Engineer: A glutamate sits amid hydrophobic residues on a strand of our target, a cyclase from Rhodospirillales. How does the minibinder meet it?

Target: MWTGDEADRPPLDIDARWIRVTEVRSPFVLFEFTIGDPDLTVELIMPYPAFEEFRRVQHAIVDISPEAAAPLRALAARTPAAVAM

Starting binder: MRIRIRIEFDEDGKGLTITITDLETGKTVRIESDDPPSELPPEELAELILDALKELDVPDPEEIADIIKKILKALR

In silico complex, binder last:
């Protein structure tokens, strides 16, 4: 009885968080952020480390535009962690 | 009416700029803060945004501001 999973939950609604990465201007990531299905999408511009923290904390569904995919990978590869040597 | 809201953090994360643009006319209101989001109450930012929306004469400015307040809380 209590060993059931959550498979019968109602459909998702307005709590889903969406990120659409639109552009990279090193060291900044430009993306759109939406909560649920509002009429309004907000553009956010923040440095890559802050973007990664934000994405992780929000548990957001991430969509990366084709134009941003390669620059985003390049920015991630240039991580500050390499400086700690 | 089409509204773009842009929130830009500076490189060291200590300040932010909020830009609200009416995409049909190009009119823009800009809000600058020297304080990081973690130190600025979401209510204060939402009031500034509400004032900007009224200046742009957007319909239902309180509904839009309420949505933005939700996003501001997510930024902490």
């Amino acid at each position: 009885m209590w060993t059931g999973d959550e498979a019968d939950r109602p459909p998702l609604d307005i709590d889903a968080r969406w990120i659409r990465v639109t552009e990279v201007r090193s060291p900044f990531v430009l993306f759109e952020f939406t909560i649920g299905d509002p009429d309004l999408t907000v553009e956010l511009i923040m440095p890559y480390p802050a973007f990664e923290e934000f994405r992780r904390v929000q548990h957001a569904i991430v969509d990366i535009s084709p134009e941003a995919a390669a620059p985003l990978r390049a920015l991630a590869a240039r991580t500050p962690a390499a400086v700690a040597m | 009416m089409r509204i773009r809201i842009r929130i830009e953090f500076d490189e060291d994360g200590k300040g932010l700029t909020i830009t609200i643009t009416d995409l049909e006319t190009g009119k823009t209101v800009r809000i600058e803060s020297d304080d990081p989001p973690s130190e600025l109450p979401p209510e204060e930012l939402a009031e500034l945004i509400l004032d900007a929306l009224k200046e742009l004469d957007v319909p239902d400015p309180e509904e839009i501001a309420d949505i933005i307040k939700k996003i501001l809380k997510a930024l902490r």

Analyst: Every structure and outcome here is computed, and none is measured. The binder's first strand pairs with that target strand through backbone hydrogen bonds, and binder R4 and R6 form salt bridges with the glutamate, E43. The binder's second helix rests against target F33, L40, V42 and M46.

Engineer: Rate the binder replacement A74->Y: helps, hurts, or neutral?

Analyst: It hurts predicted binding. In the second helix, A74 only grazes target F54 and Q58. Tyrosine leaves no reliable pose, perhaps because its ring lacks room.

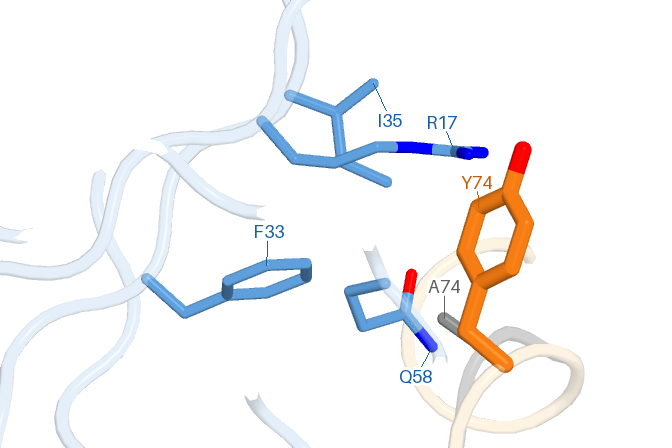
A74->Y laid onto the earlier pose near target F33, I35 and Q58, with the old side chain gray, the new one orange and target residues blue. Dashes in these pictures mark polar contacts in a single prediction; the discussion ignores those that don't recur across predictions.

Engineer: How does R6->Y affect the bound state?

Analyst: The modelled complex is strongly destabilised. R6 lies against target E43 and I45 and pairs its charge with E43. Tyrosine cannot supply that charge, a likely reason no dependable pose emerges.

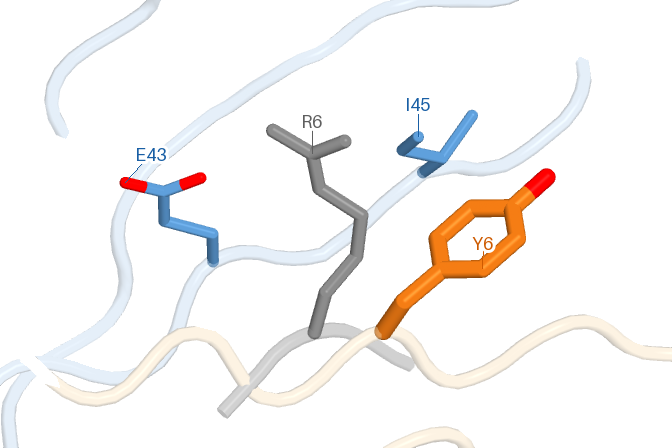
R6->Y beside target E43 and I45.

Engineer: Is binding better after R6->N/F9->Y, or not?

Analyst: No, it's predicted to be worse, with an uncertain pose. Asparagine gives up the salt bridge, while tyrosine adds a hydroxyl where binder F9 meets target M46. Either could be responsible.

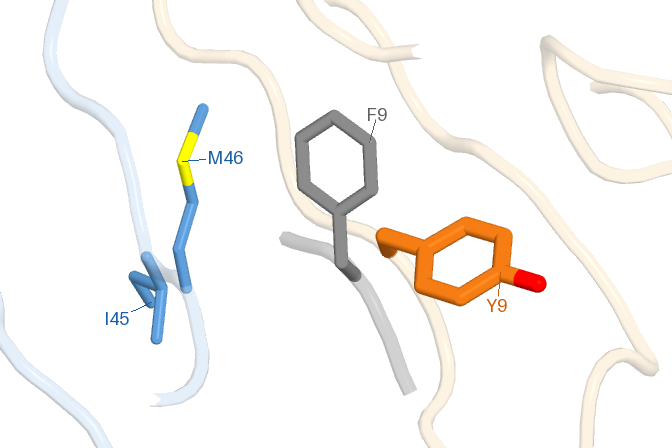
F9->Y beside target I45 and M46.

Engineer: I7->T/E11->Y: keep or toss?

Analyst: Toss; predicted binding worsens sharply. Binder I7 makes backbone bonds with target E43 and I45 and leans on L44, while the binder's loop residue E11 touches target F28. The variant has no trustworthy pose, and the two replacements can't be separated.

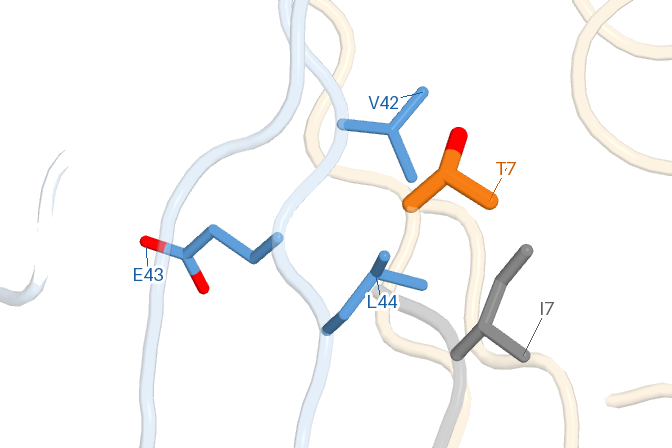
I7->T laid onto the earlier pose near target V42, E43 and L44.

Engineer: How do you rate I71->S?

Analyst: It hurts, by prediction. I71 reaches from the second helix to target F33 and V42. Small, polar serine probably leaves that greasy patch uncovered, and the placement becomes unreliable.

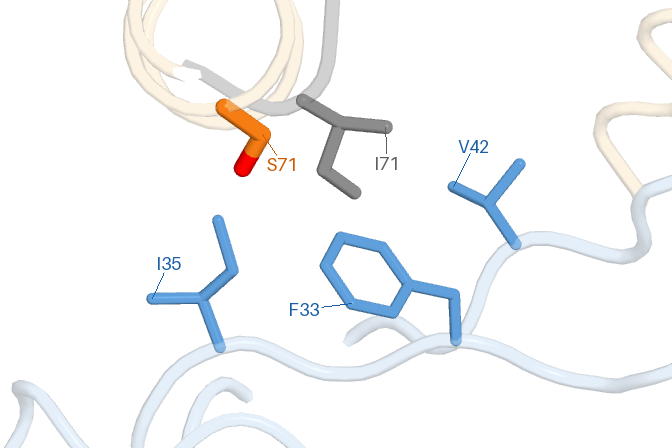
I71->S laid onto the earlier pose near target F33, I35 and V42.

Engineer: What does I7->R do to the bound state?

Analyst: It destabilises the computed complex, leaving no convincing pose. Arginine puts a charge where isoleucine meets target L44, which plausibly disturbs the strand pairing.

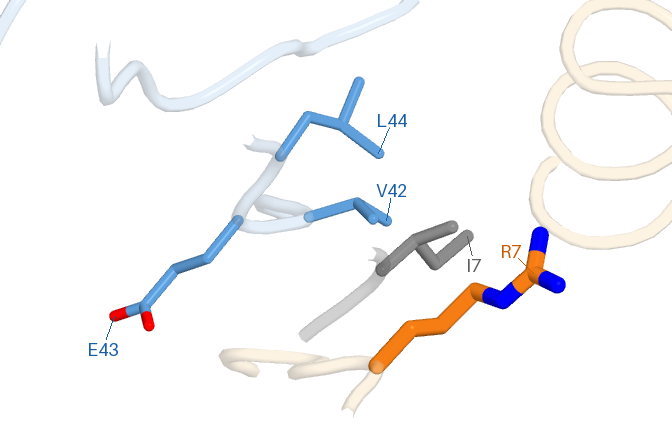
I7->R beside target V42, E43 and L44.

Engineer: Is binding better after I67->H?

Analyst: Yes, far better in the prediction, and this becomes the incumbent. In the second helix, I67 simply rests on target L40. Histidine preserves that contact and adds hydrogen bonds to target T34 and the L40 backbone. Its ring can both pack and bond, which seems to suit this partly polar spot.

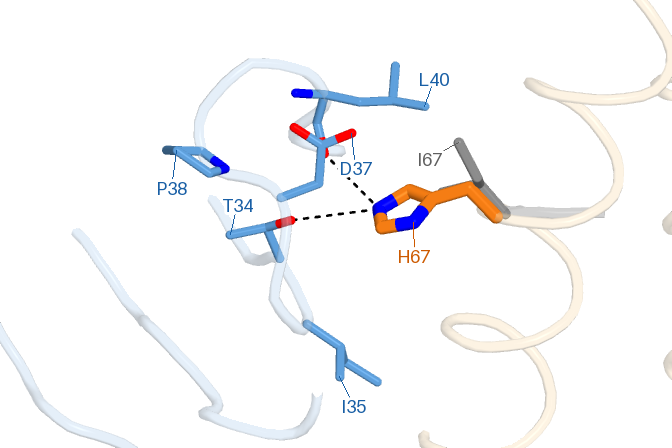
I67->H among target T34, I35, D37 and L40.

Engineer: Keep or toss R6->F/E8->Q?

Analyst: Toss; modelled binding is much worse. Phenylalanine still touches target E43 but loses the salt bridge and I45, and glutamine drops E8's contact with I45. Binder I7 and F9 lose their backbone bonds to I45, and F9 leaves M46. The strand appears to peel away, despite new helix contacts with target D37 and I14.

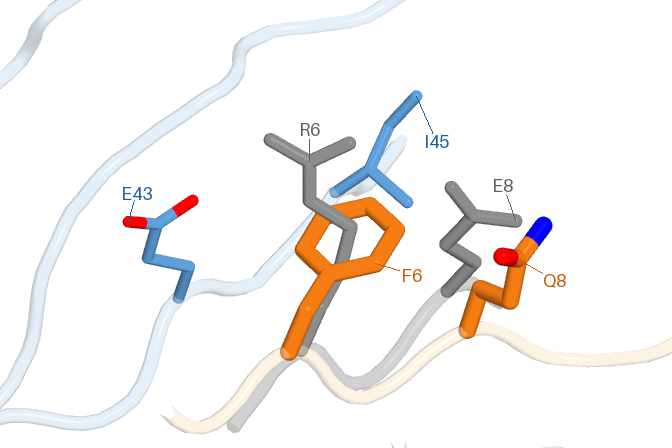
R6->F/E8->Q beside target E43 and I45.

Engineer: Does K27->R help or hurt?

Analyst: It's predicted to be neutral. This position on the binder's third strand has no lasting target contact with either side chain.

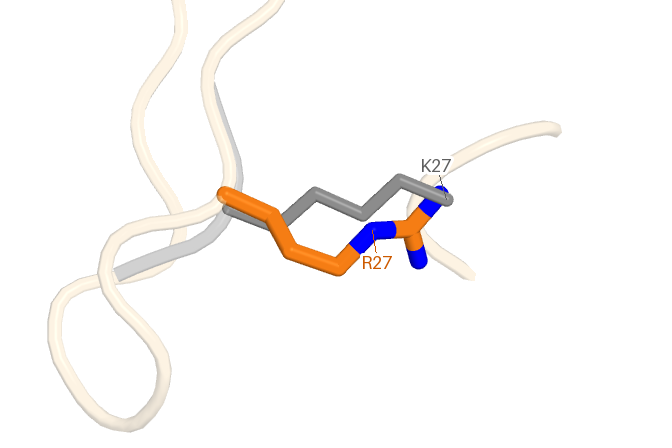
K27->R, with no target residue close enough to draw.

Engineer: What is the impact of K70->R on the bound state?

Analyst: Its predicted stability is essentially unaltered, so the incumbent stays. Like lysine, arginine reaches from the second helix to target I35, and it adds a salt bridge to D15 and a hydrogen bond to the I14 backbone. The contacts don't explain why this brings no gain.

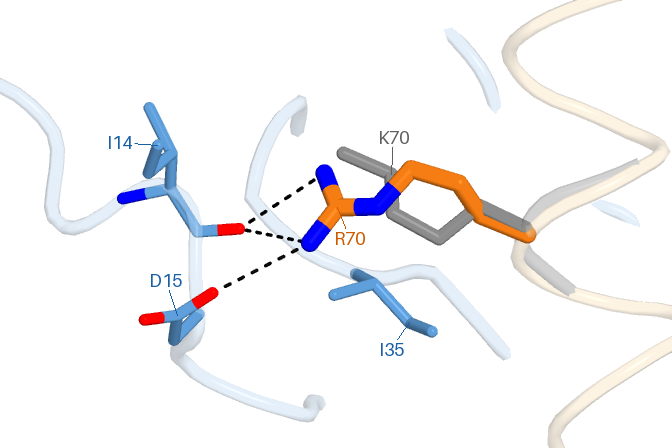
K70->R near target I14, D15 and I35.

Engineer: Is binding better after V58->I, or not?

Analyst: Not better; about unchanged in the model. Neither side chain engages the target from this binder loop.

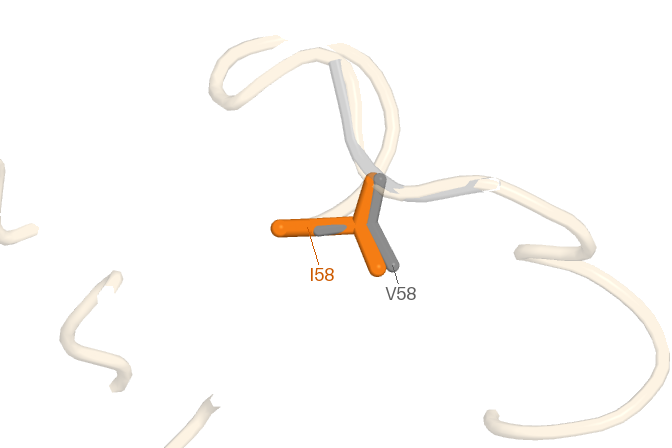
V58->I, with no target residue in drawing range.

Engineer: M1->S/F9->I: keep or toss?

Analyst: Keep; predicted binding improves, and both replacements enter the incumbent. Binder position 1 makes no stable contact either way. I9 retains the backbone bond to target I45 and the packing against M46. Isoleucine generally favors strands, but the contacts don't explain the gain, and neither replacement can take sole credit.

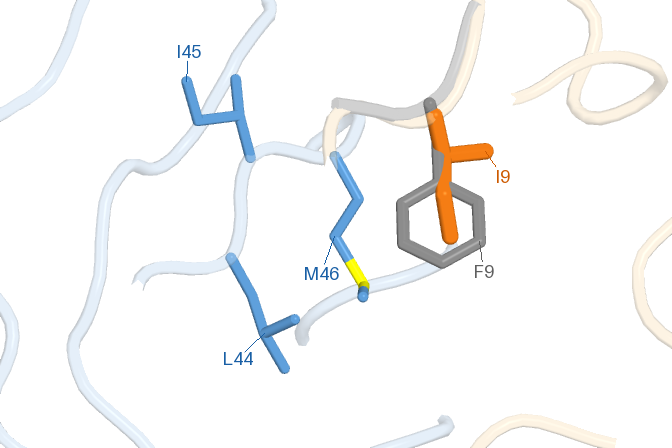
F9->I beside target L44, I45 and M46.

Engineer: Rate K27->R/D51->N.

Analyst: Neutral, as computed. Neither the third-strand position nor D51, in the binder's first helix, engages the target before or after. Binder R4 regains a salt bridge to target E43 that the incumbent lacks, without evident benefit.

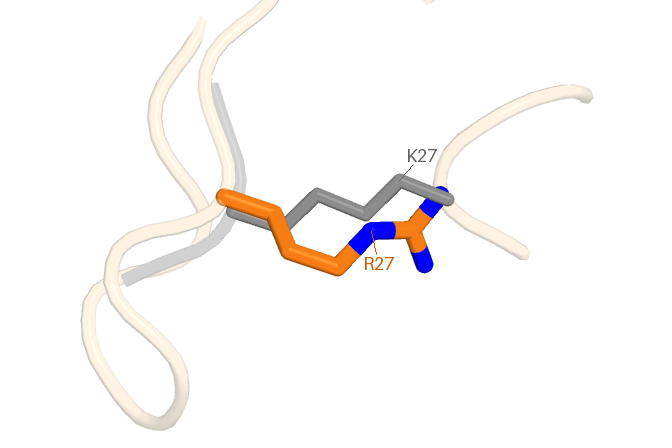
K27->R, with no target residue nearby to show.

Engineer: How does the bound state fare with E11->S/L75->I?

Analyst: It's greatly destabilised in the model. Serine loses E11's hold on target P27 and F28. At the helix end, isoleucine keeps L75's current partners, target L44 and F54, and adds F33. Despite gains elsewhere, the first strand loosens: binder I5 leaves V42, R6 leaves I45, and I7 loses its backbone bond to I45. Either replacement could cause that.

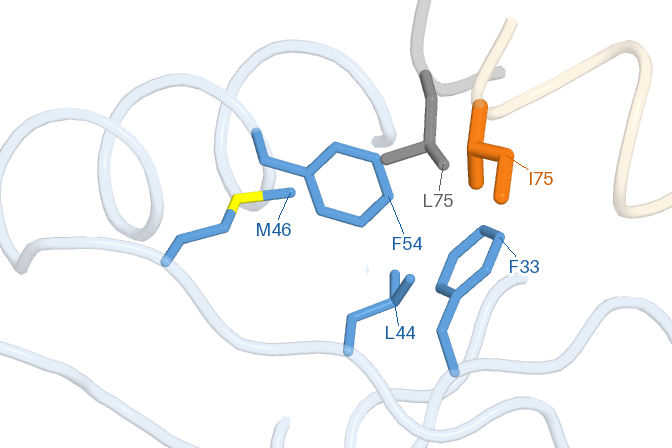
L75->I among target F33, L44, M46 and F54.

Engineer: Is binding better after E11->L/I68->M?

Analyst: No, it's predicted to be much the same. Leucine keeps target F28 and trades P27 for P47, suggesting that position 11 can pack there without a charge. In the second helix, methionine only brushes target V42, as I68 does.

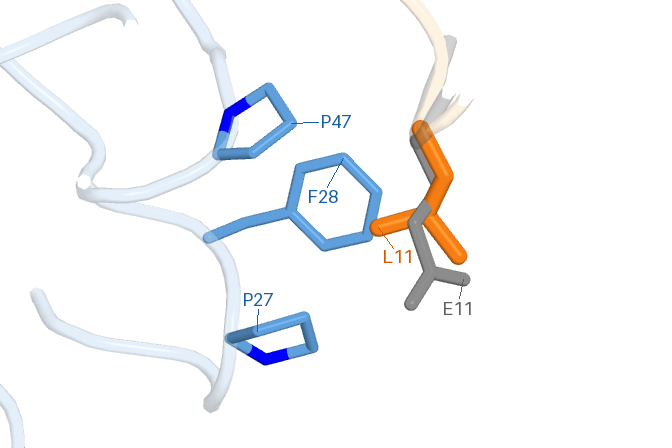
E11->L near target P27, F28 and P47.

Engineer: D34->N/P59->E: keep or toss?

Analyst: Either; predicted binding is about the same, so the incumbent stands. Both positions lie in binder loops and form no persistent target contact before or after.

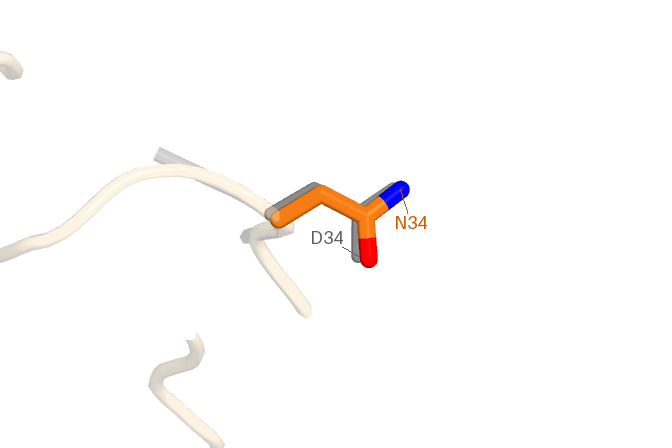
D34->N, with no target residue close enough to appear.

Engineer: Rate I7->V: helps, hurts, or neutral?

Analyst: It hurts modelled binding. Valine retains the backbone bonds and target L44 but no longer reaches V42, which I7 touches in the incumbent. The missing carbon probably matters, and a regained salt bridge from binder R4 to E43 doesn't compensate.

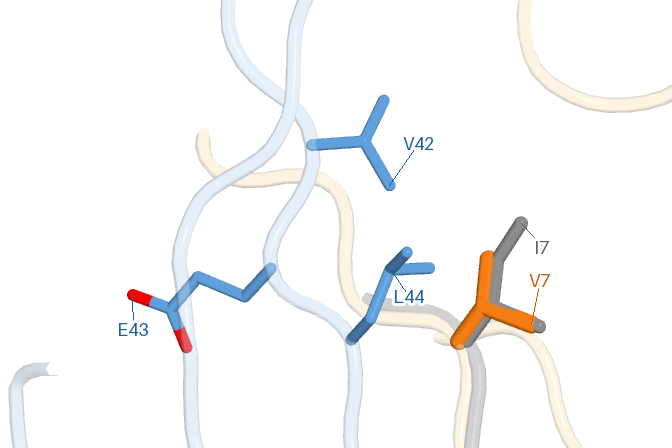
I7->V beside target V42, E43 and L44.

Engineer: Which design comes out best overall?

Analyst: The one carrying M1->S/F9->I/I67->H. It has a confidently modelled interface and is predicted to bind far better than the start.

Final binder: SRIRIRIEIDEDGKGLTITITDLETGKTVRIESDDPPSELPPEELAELILDALKELDVPDPEEIADHIKKILKALR

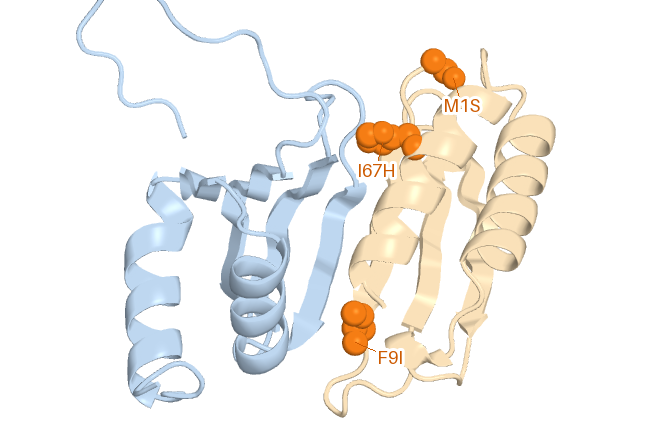
The final complex, with the target pale blue, the binder pale orange and side chains that differ from the start as orange spheres.

Engineer: So what does this target want from a binder?

Analyst: The predictions favor a strand whose backbone pairs with target E43 and I45, with hydrophobic binder residues 5, 7 and 9 covering V42, L44 and M46. Isoleucine fares best among the residues tried at 7. They also favor arginine at 6 opposite E43, since every variant lacking it does worse. Binder position 11 seems to need enough side chain to reach target F28.

On the helix, they favor histidine at 67, bonding to target T34 and the L40 backbone, and hydrophobic bulk at 71 against F33 and V42. Binder L75 covers target L44 and F54, while small A74 makes a backbone hydrogen bond to Q58. The replacements tried away from the interface show no benefit on their own. The predictions argue against a bulky ring at 74, a small polar residue at 71, a shorter or charged one at 7, and anything that loosens the strand pairing at target I45.